User: The target is a PknH-like extracellular domain-containing protein from Mycobacteriaceae: MGPVESQPLGGDVQPPHCTGAWGPGYRATYDGTGFTGMAIGVLAQGQAHRIAQSVLAFPDPAAAQRIYDKLIGDWNACQNTHAVFSFQGASTEIDIKTPRPIGDINTLMLVPTTSPVPGQQCERGMALRGNVIVDVRVCSPTVGSAGYSITRAIADKVR

The starting design is an 86-residue minibinder: DDDDDVDFVVAVVIQRNGRSVLITLTLFRDGRFAIFPAGPVELFPPEVMAQLRRLKRLARRGPRNRREFRRAARRFARDAERYARR

Here is the predicted structure of the unmutated complex.
């Protein structure tokens, strides 16, 4: 059986250095970083409930650390920025909020301001465990801490 | 704020021979179940995969089965984890 990939799809984020803040597992974010293994999936339950979850393995912890630090740095550089995601002629406008660490899990709230779902919110979670990056986005009008919770559960299982 | 949307999550992460598998089993507070396999799940033996199929059937029945779902999810995680450590 071949790899199971799910997109956060192709498409462009403007400004481009905010691509990693929008969603986990974009090829534009991770291509060329040297990951050696990847599992990514996306689940939608109606229009309002969307989950993207991923783990990416690197050759060693130092390689993973370098990429993780760059990605968190990009989150910080993109905080309180309005960004535009474009894909196949459609676009979504996104307010990127302030990153918030909770222990060793980094979280980031996004508000897709042009979403047809009233009150839609997304919570990013990202964690580093040895040579593995855990990267998550959960979108729901009642997202709460689901991004954190799923990120923590995955991270606690990384060997 | 904390965990308001999530009741519980069980995760399994396996990395073997350059392959990665990620499975999460999430119960949300509004009663939704999410079962999320990614990667080459054929790495698991048939009896472990049968447990995942049973979980999918429980999830289709809806939130009245949340206690049974939790118990089955924890058993799945335990068995998958034990296999992965070989």
């Amino acid at each position: 059986m071949g790899p199971v990939e799910s997109q956060p799809l192709g498409g462009d984020v403007q400004p481009p250095h905010c691509t990693g803040a929008w969603g986990p597992g974009y090829r534009a974010t991770y291509d060329g970083t040297g990951f050696t293994g990847m599992a990514i999936g996306v689940l939608a339950q109606g229009q309002a409930h969307r989950i993207a979850q991923s783990v990416l393995a690197f050759p060693d912890p130092a390689a993973a650390q370098r990429i993780y630090d760059k990605l968190i740095g990009d989150w910080n550089a993109c905080q309180n920025t309005h960004a535009v995601f474009s894909f196949q002629g459609a676009s979504t406008e996104i307010d990127i909020k302030t990153p918030r660490p909770i222990g060793d899990i980094n979280t980031l709230m996004l508000v897709p301001t042009t979403s047809p779902v009233p009150g839609q919110q997304c919570e990013r979670g990202m964690a580093l465990r040895g040579n593995v990056i855990v990267d998550v986005r959960v979108c729901s009008p009642t997202v709460g801490s689901a991004g954190y919770s799923i990120t923590r559960a995955i991270a606690d299982k990384v060997r | 704020d904390d965990d308001d949307d999530v009741d519980f999550v069980v995760a399994v992460v396996i990395q073997r021979n350059g392959r990665s598998v990620l499975i999460t089993l999430t119960l949300f507070r509004d009663g939704r179940f999410a079962i999320f396999p990614a990667g080459p799940v054929e790495l698991f033996p048939p009896e472990v995969m049968a447990q995942l199929r049973r979980l999918k059937r429980l999830a289709r029945r809806g939130p009245r089965n949340r206690r049974e779902f939790r118990r089955a999810a924890r058993r799945f995680a335990r068995d998958a984890e034990r296999y992965a450590r070989r």

Where does it sit?

Reply: Its three strands lie against a site made of target strands, including the stretch from Thr36 to Ala57, and the helix running from Ala146 to Lys157. All structures and changes in binding here come from computation, not measurement. Each design mutates the template, meaning the best binder so far.

User: What does Ile14Asp/Ala38Pro/Glu42Arg do?

Reply: It brings a large predicted loss, with no reliable pose. Of the three binder residues, only Ala38, in the third strand, had steady contacts, resting on target Ala39 and Ile40. Proline could distort that strand, though the other mutations may disturb the fold too.

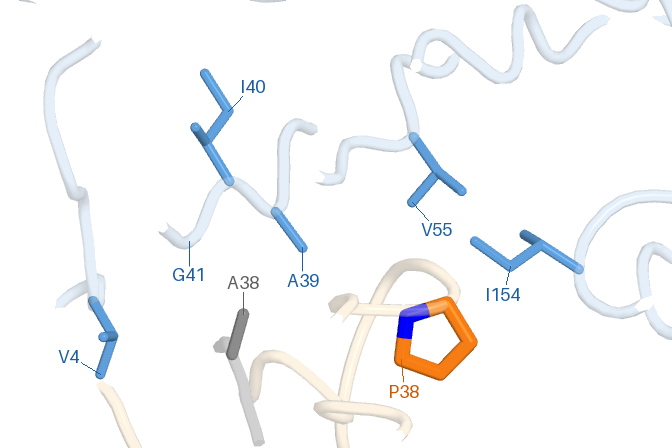
Ala38Pro, laid onto the template's pose near target Ala39 and Ile40, with the old side chain gray, the new one orange and target residues blue. Each close-up shows one of several predicted models, with close polar atoms joined by dashes; some don't hold up in repeat predictions, and the text doesn't count them.

User: And Ser20Leu/Leu22Pro, in the second strand?

Reply: Predicted binding suffers a large loss. Leu20 trades target Met38 for Val55 and Val132, while Pro22 keeps most of leucine's partners but loses target Ser54. The pose shifts, and binder Thr24, Phe28 and Ala38 lose packing. Proline lacks the backbone NH that strands use for pairing, making it the likelier cause.

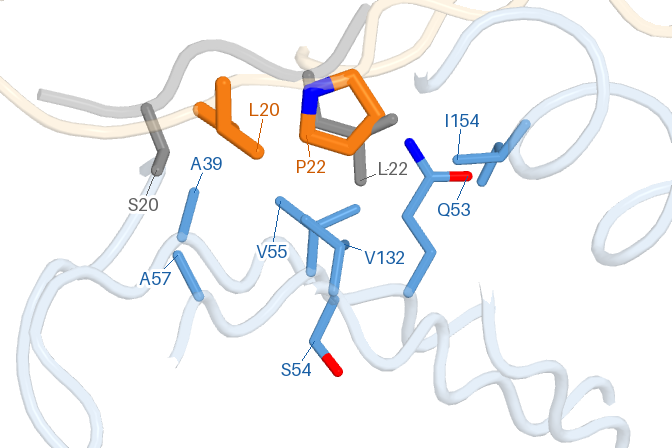
Leu22Pro and Ser20Leu near target Gln53, Val55, Val132 and Ile154.

User: What about Ser20Ile/Ala34Met?

Reply: The result is a predicted gain, and this becomes the template. Serine touched only target Met38, whereas Ile20 also covers Gly37, Ala39 and Val55. In the third strand, Met34 packs against target Leu43, Gln45 and Ile51, which alanine hardly reached. Both plausibly bury more nonpolar surface, and either could account for the gain.

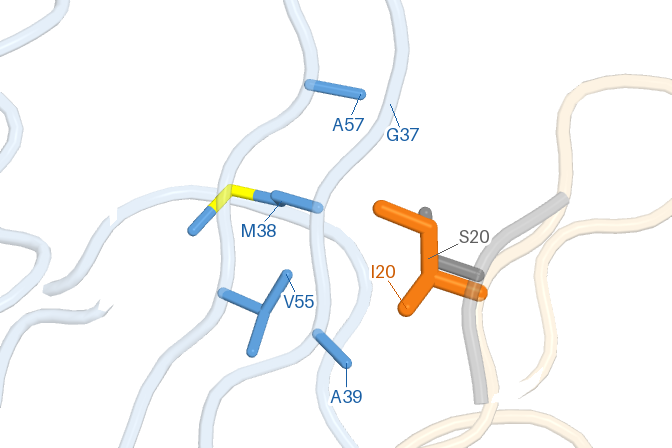
Ser20Ile beside target Gly37, Met38, Ala39 and Val55.

User: How does Phe33Leu/Phe36Val/Arg60Glu fare?

Reply: It gives a predicted gain, so all three mutations join the template. Val36 keeps phenylalanine's contacts with target Gly41, Val42, Leu43, Ile51 and Gln53, and adds a backbone hydrogen bond to Gln53. A compact residue that favors strands may let the backbone settle closer. Leu33 retains the backbone bond to target Gln45, and helix position 60 has no lasting target contact before or after. No mutation is tested alone.

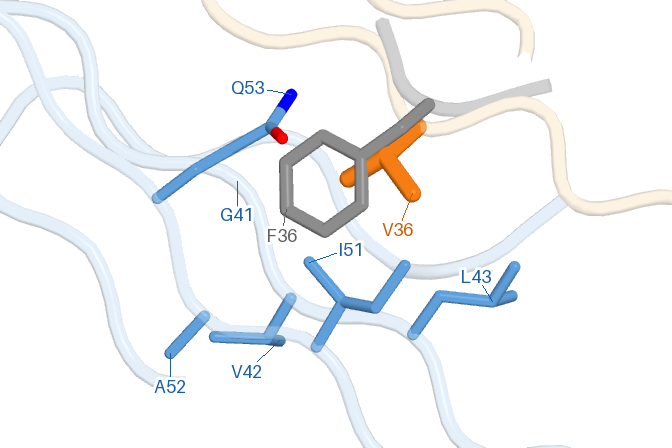
Phe36Val among target Gly41, Val42, Leu43, Ile51 and Gln53.

User: What happens with Ile20Leu/Met34Ala/Pro37Glu?

Reply: Predicted binding is about level, and the template stays. Leu20 keeps isoleucine's partners except target Ala39, Ala34 gives up methionine's packing, and Glu37 loses proline's contact with target Met1. New hydrogen bonds from binder Asp4 and Arg32 may compensate. Methionine at 34 therefore seems dispensable here, and the tolerance of Leu20 strengthens the case against Pro22.

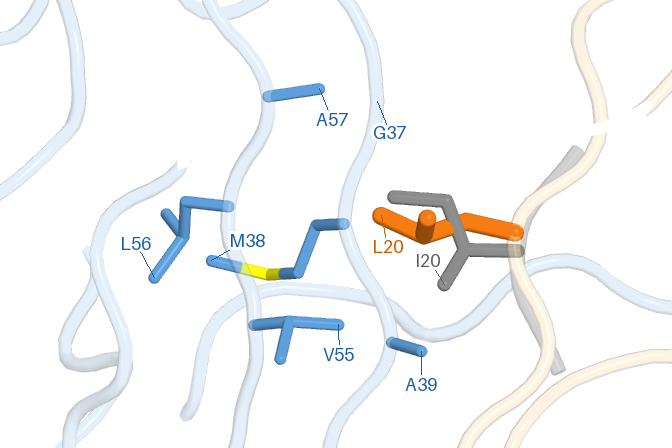
Ile20Leu next to target Gly37, Met38 and Val55.

User: And Asp3Asn/Asp5Pro, in the N-terminal loop?

Reply: No real change is predicted. Pro5 exchanges aspartate's hydrogen bond to the backbone of target Ser145 for packing on Val143, Gly144 and Ala146. Asn3, at a previously unengaged position, bonds to target Ser145 instead. The loop seems to have several comparable ways to rest.

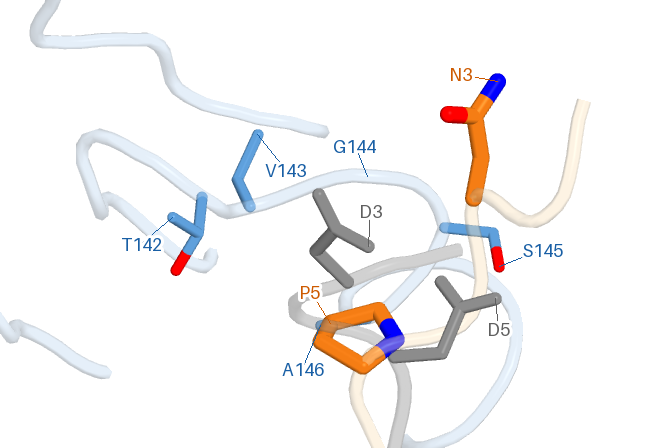
Asp5Pro and Asp3Asn along the target stretch from Thr142 to Ala146.

User: What if the pair is Asp5Pro/Arg32Thr?

Reply: There is neither a predicted gain nor a loss. Pro5 makes the same exchange. In the third strand, Thr32 drops arginine's hydrogen bond to target His49 but packs on His49 and Gln45. Binder Leu33 loses its bond to target Gln45, while binder Asp30 gains one to His49, perhaps evening things out.

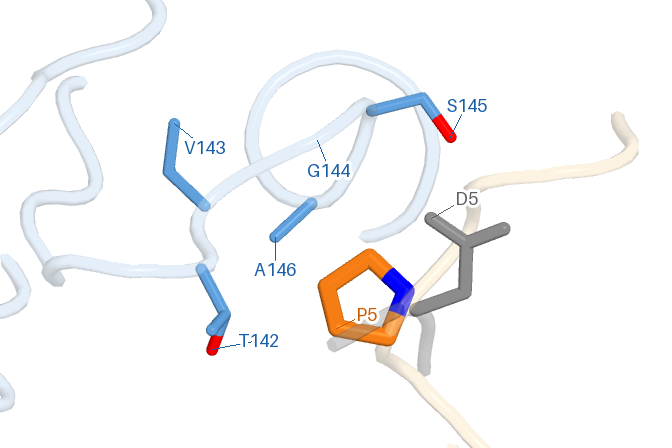
Asp5Pro beside target Val143, Gly144, Ser145 and Ala146.

User: Does Asp1Ser/Val6Ile matter?

Reply: The prediction hardly moves. Binder Asp1 only grazed target Ser145, and serine finds no steady partner. Ile6 stays on Ala146 of the target helix and touches Ile150 in place of Ser149, so either branched nonpolar residue appears to fit.

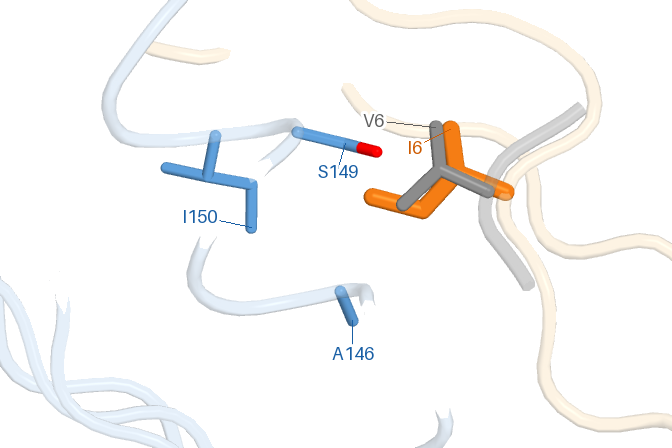
Val6Ile against target Ala146, Ser149 and Ile150.

User: How about Val9Ala/Ala38Arg/Glu81Asp?

Reply: A large loss is predicted. In the first strand, Ala9 nearly lets go of target Ala153, as binder Ala11 also does. Arg38 adds target Val4 and Gly41 to alanine's contacts, but places a bulky charge among nonpolar groups. Asp81, in the second helix, preserves the salt bridge to target Lys157, so the two strand mutations look more responsible.

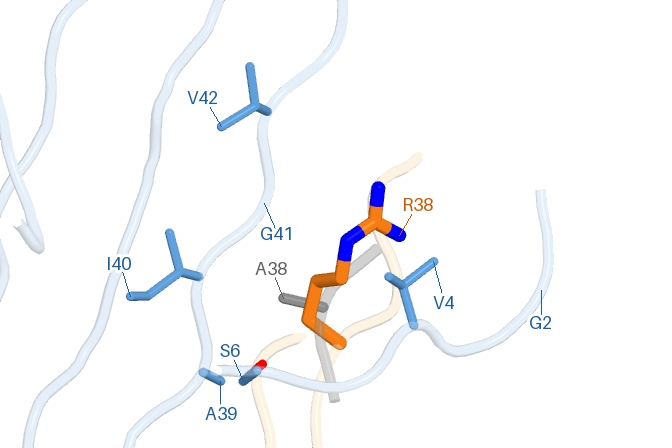
Ala38Arg near target Val4, Ala39, Ile40 and Gly41.

User: What comes of Thr26Leu/Val36Ser?

Reply: This one is a predicted loss. In the second strand, Leu26 packs on target Ile150, which threonine only brushed. Ser36 keeps the backbone bond to target Gln53 and adds another hydrogen bond to it, but valine's packing disappears. That bond probably cannot repay the lost nonpolar contact, though Leu26 may contribute.

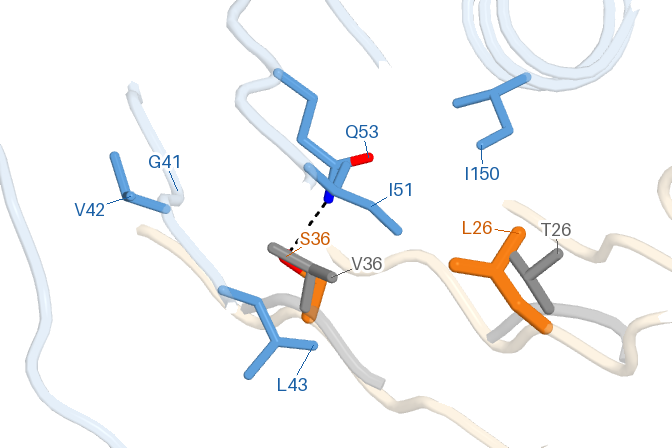
Val36Ser and Thr26Leu near target Leu43, Ile51, Gln53 and Ile150.

User: And Arg32Thr/Lys56Gln?

Reply: Predicted binding is essentially unchanged. Thr32 again trades the hydrogen bond to target His49 for packing on Gln45 and His49, and binder Phe28 gains contact with His49. Gln56, in the first helix, touches target Met1 just as lysine did. Neither positive charge appears necessary.

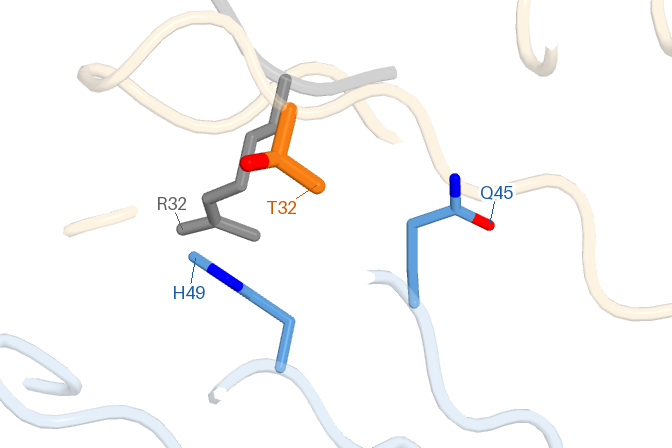
Arg32Thr beside target Gln45 and His49.

User: What is the outcome of Asp5His/Gly39Val?

Reply: It is a large predicted loss. His5 bonds to the backbone of target Thr142 in place of Ser145 and packs on Val143. Val39, in the loop after the third strand, loses glycine's faint contacts, and neighboring binder Ala38 comes away from target Ala39 and Ile40. Since position 5 accepted proline, I suspect the loop needs glycine's flexibility, although histidine isn't cleared.

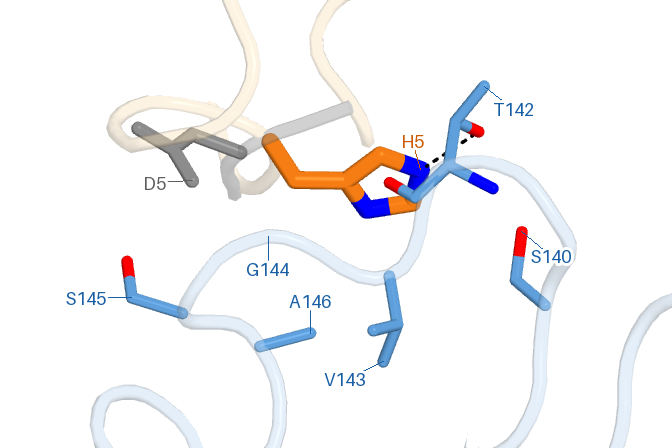
Asp5His near target Thr142, Val143 and Ser145.

User: Where does Val9Phe/Ala38Gly land?

Reply: The prediction shows a large loss. Phe9 adds target Ile150 to valine's contact with Ala153, but the pose shifts, and binder Val6 and Ala11 lose packing on that helix. Gly38 scarcely reaches target Ala39 and Ile40. The ring may push the first strand away, glycine may loosen the third, or both.

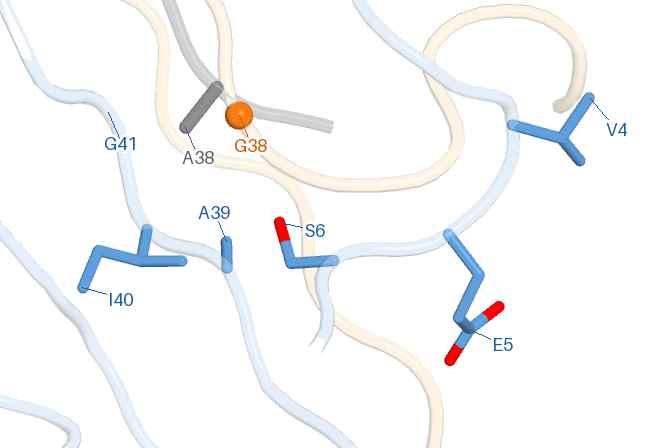
Ala38Gly near target Ala39 and Ile40.

User: What about Arg32Ala/Ile35Gln?

Reply: Predicted binding shows a large loss. Ala32 loses the hydrogen bond and most of the contact with target His49, while binder position 35 only skims target Leu43 as either residue. Threonine managed without that bond, so the contacts explain this poorly. Position 32 may need some packing, or Ile35 may support the binder's own fold.

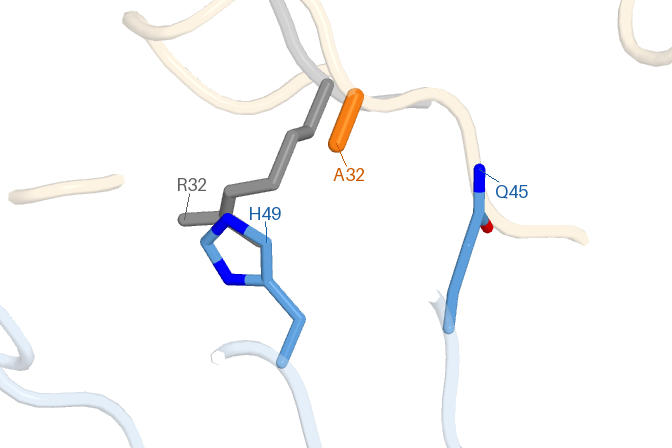
Arg32Ala beside target Gln45 and His49.

User: And Val13Trp/Thr26Gln/Lys56Gln?

Reply: These produce a large predicted loss. In the first strand, Trp13 keeps target Lys157 and Val158 and reaches on to Val55 and Val132, but binder Ile20 loses target Val55 and binder Leu22 loses Ser54. The bulky ring may crowd them out. Gln56 still touches target Met1 and was tolerated earlier. Gln26 newly packs on target Ile150 and could share the blame, as both replacements of Thr26 accompany losses.

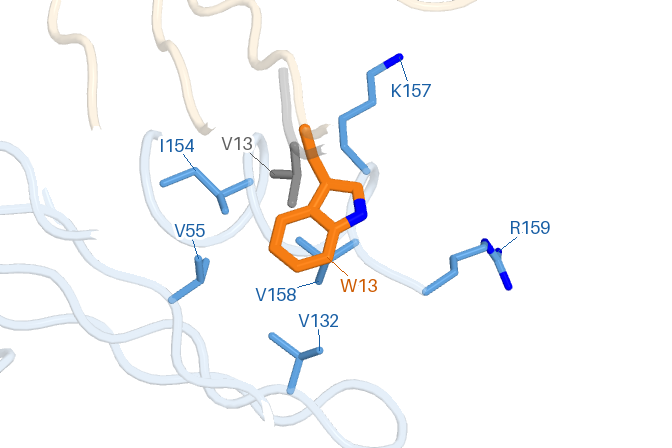
Val13Trp among target Val55, Val132, Lys157 and Val158.

User: Which design is best overall?

Reply: The template carrying Ser20Ile/Phe33Leu/Ala34Met/Phe36Val/Arg60Glu, a large predicted gain over the start with a confidently modelled interface: DDDDDVDFVVAVVIQRNGRIVLITLTLFRDGRLMIVPAGPVELFPPEVMAQLRRLKRLAERGPRNRREFRRAARRFARDAERYARR

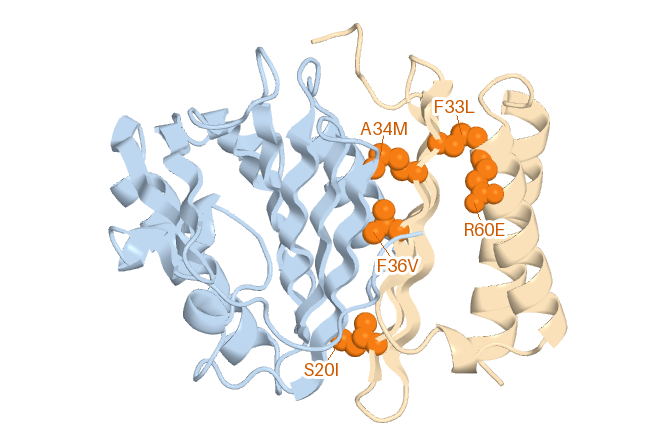
The final complex, with the target pale blue, the binder pale orange and side chains that differ from the start as orange spheres.

User: So what does this target want from a binder?

Reply: The predictions favor modestly sized nonpolar side chains on intact strands. On the target's strands, that means binder Ile20 or Leu20 over Met38 and Val55, Leu22 over Val55, Val36 by Leu43 and Ile51, and Ala38 against Ala39 and Ile40. Binder Met34 adds packing but seems optional. Along the target's helix, they favor valine or isoleucine at binder position 6, followed by Val9, Ala11 and Val13.

The best design also has hydrogen bonds from binder Thr24 and the Val36 backbone to target Gln53, and an acidic residue at binder position 81 facing target Lys157. Binder position 32 accepts arginine or threonine beside target His49, and the N-terminal loop tolerates several substitutions.

The predictions disfavor proline at binder position 22, serine at 36, large aromatics at 9 or 13, and the tested replacements of Thr26, Ile35, Ala38 and Gly39. Alanine at 9 or 32 is also suspect. Each of these comes with other mutations, so the individual warnings remain inferences.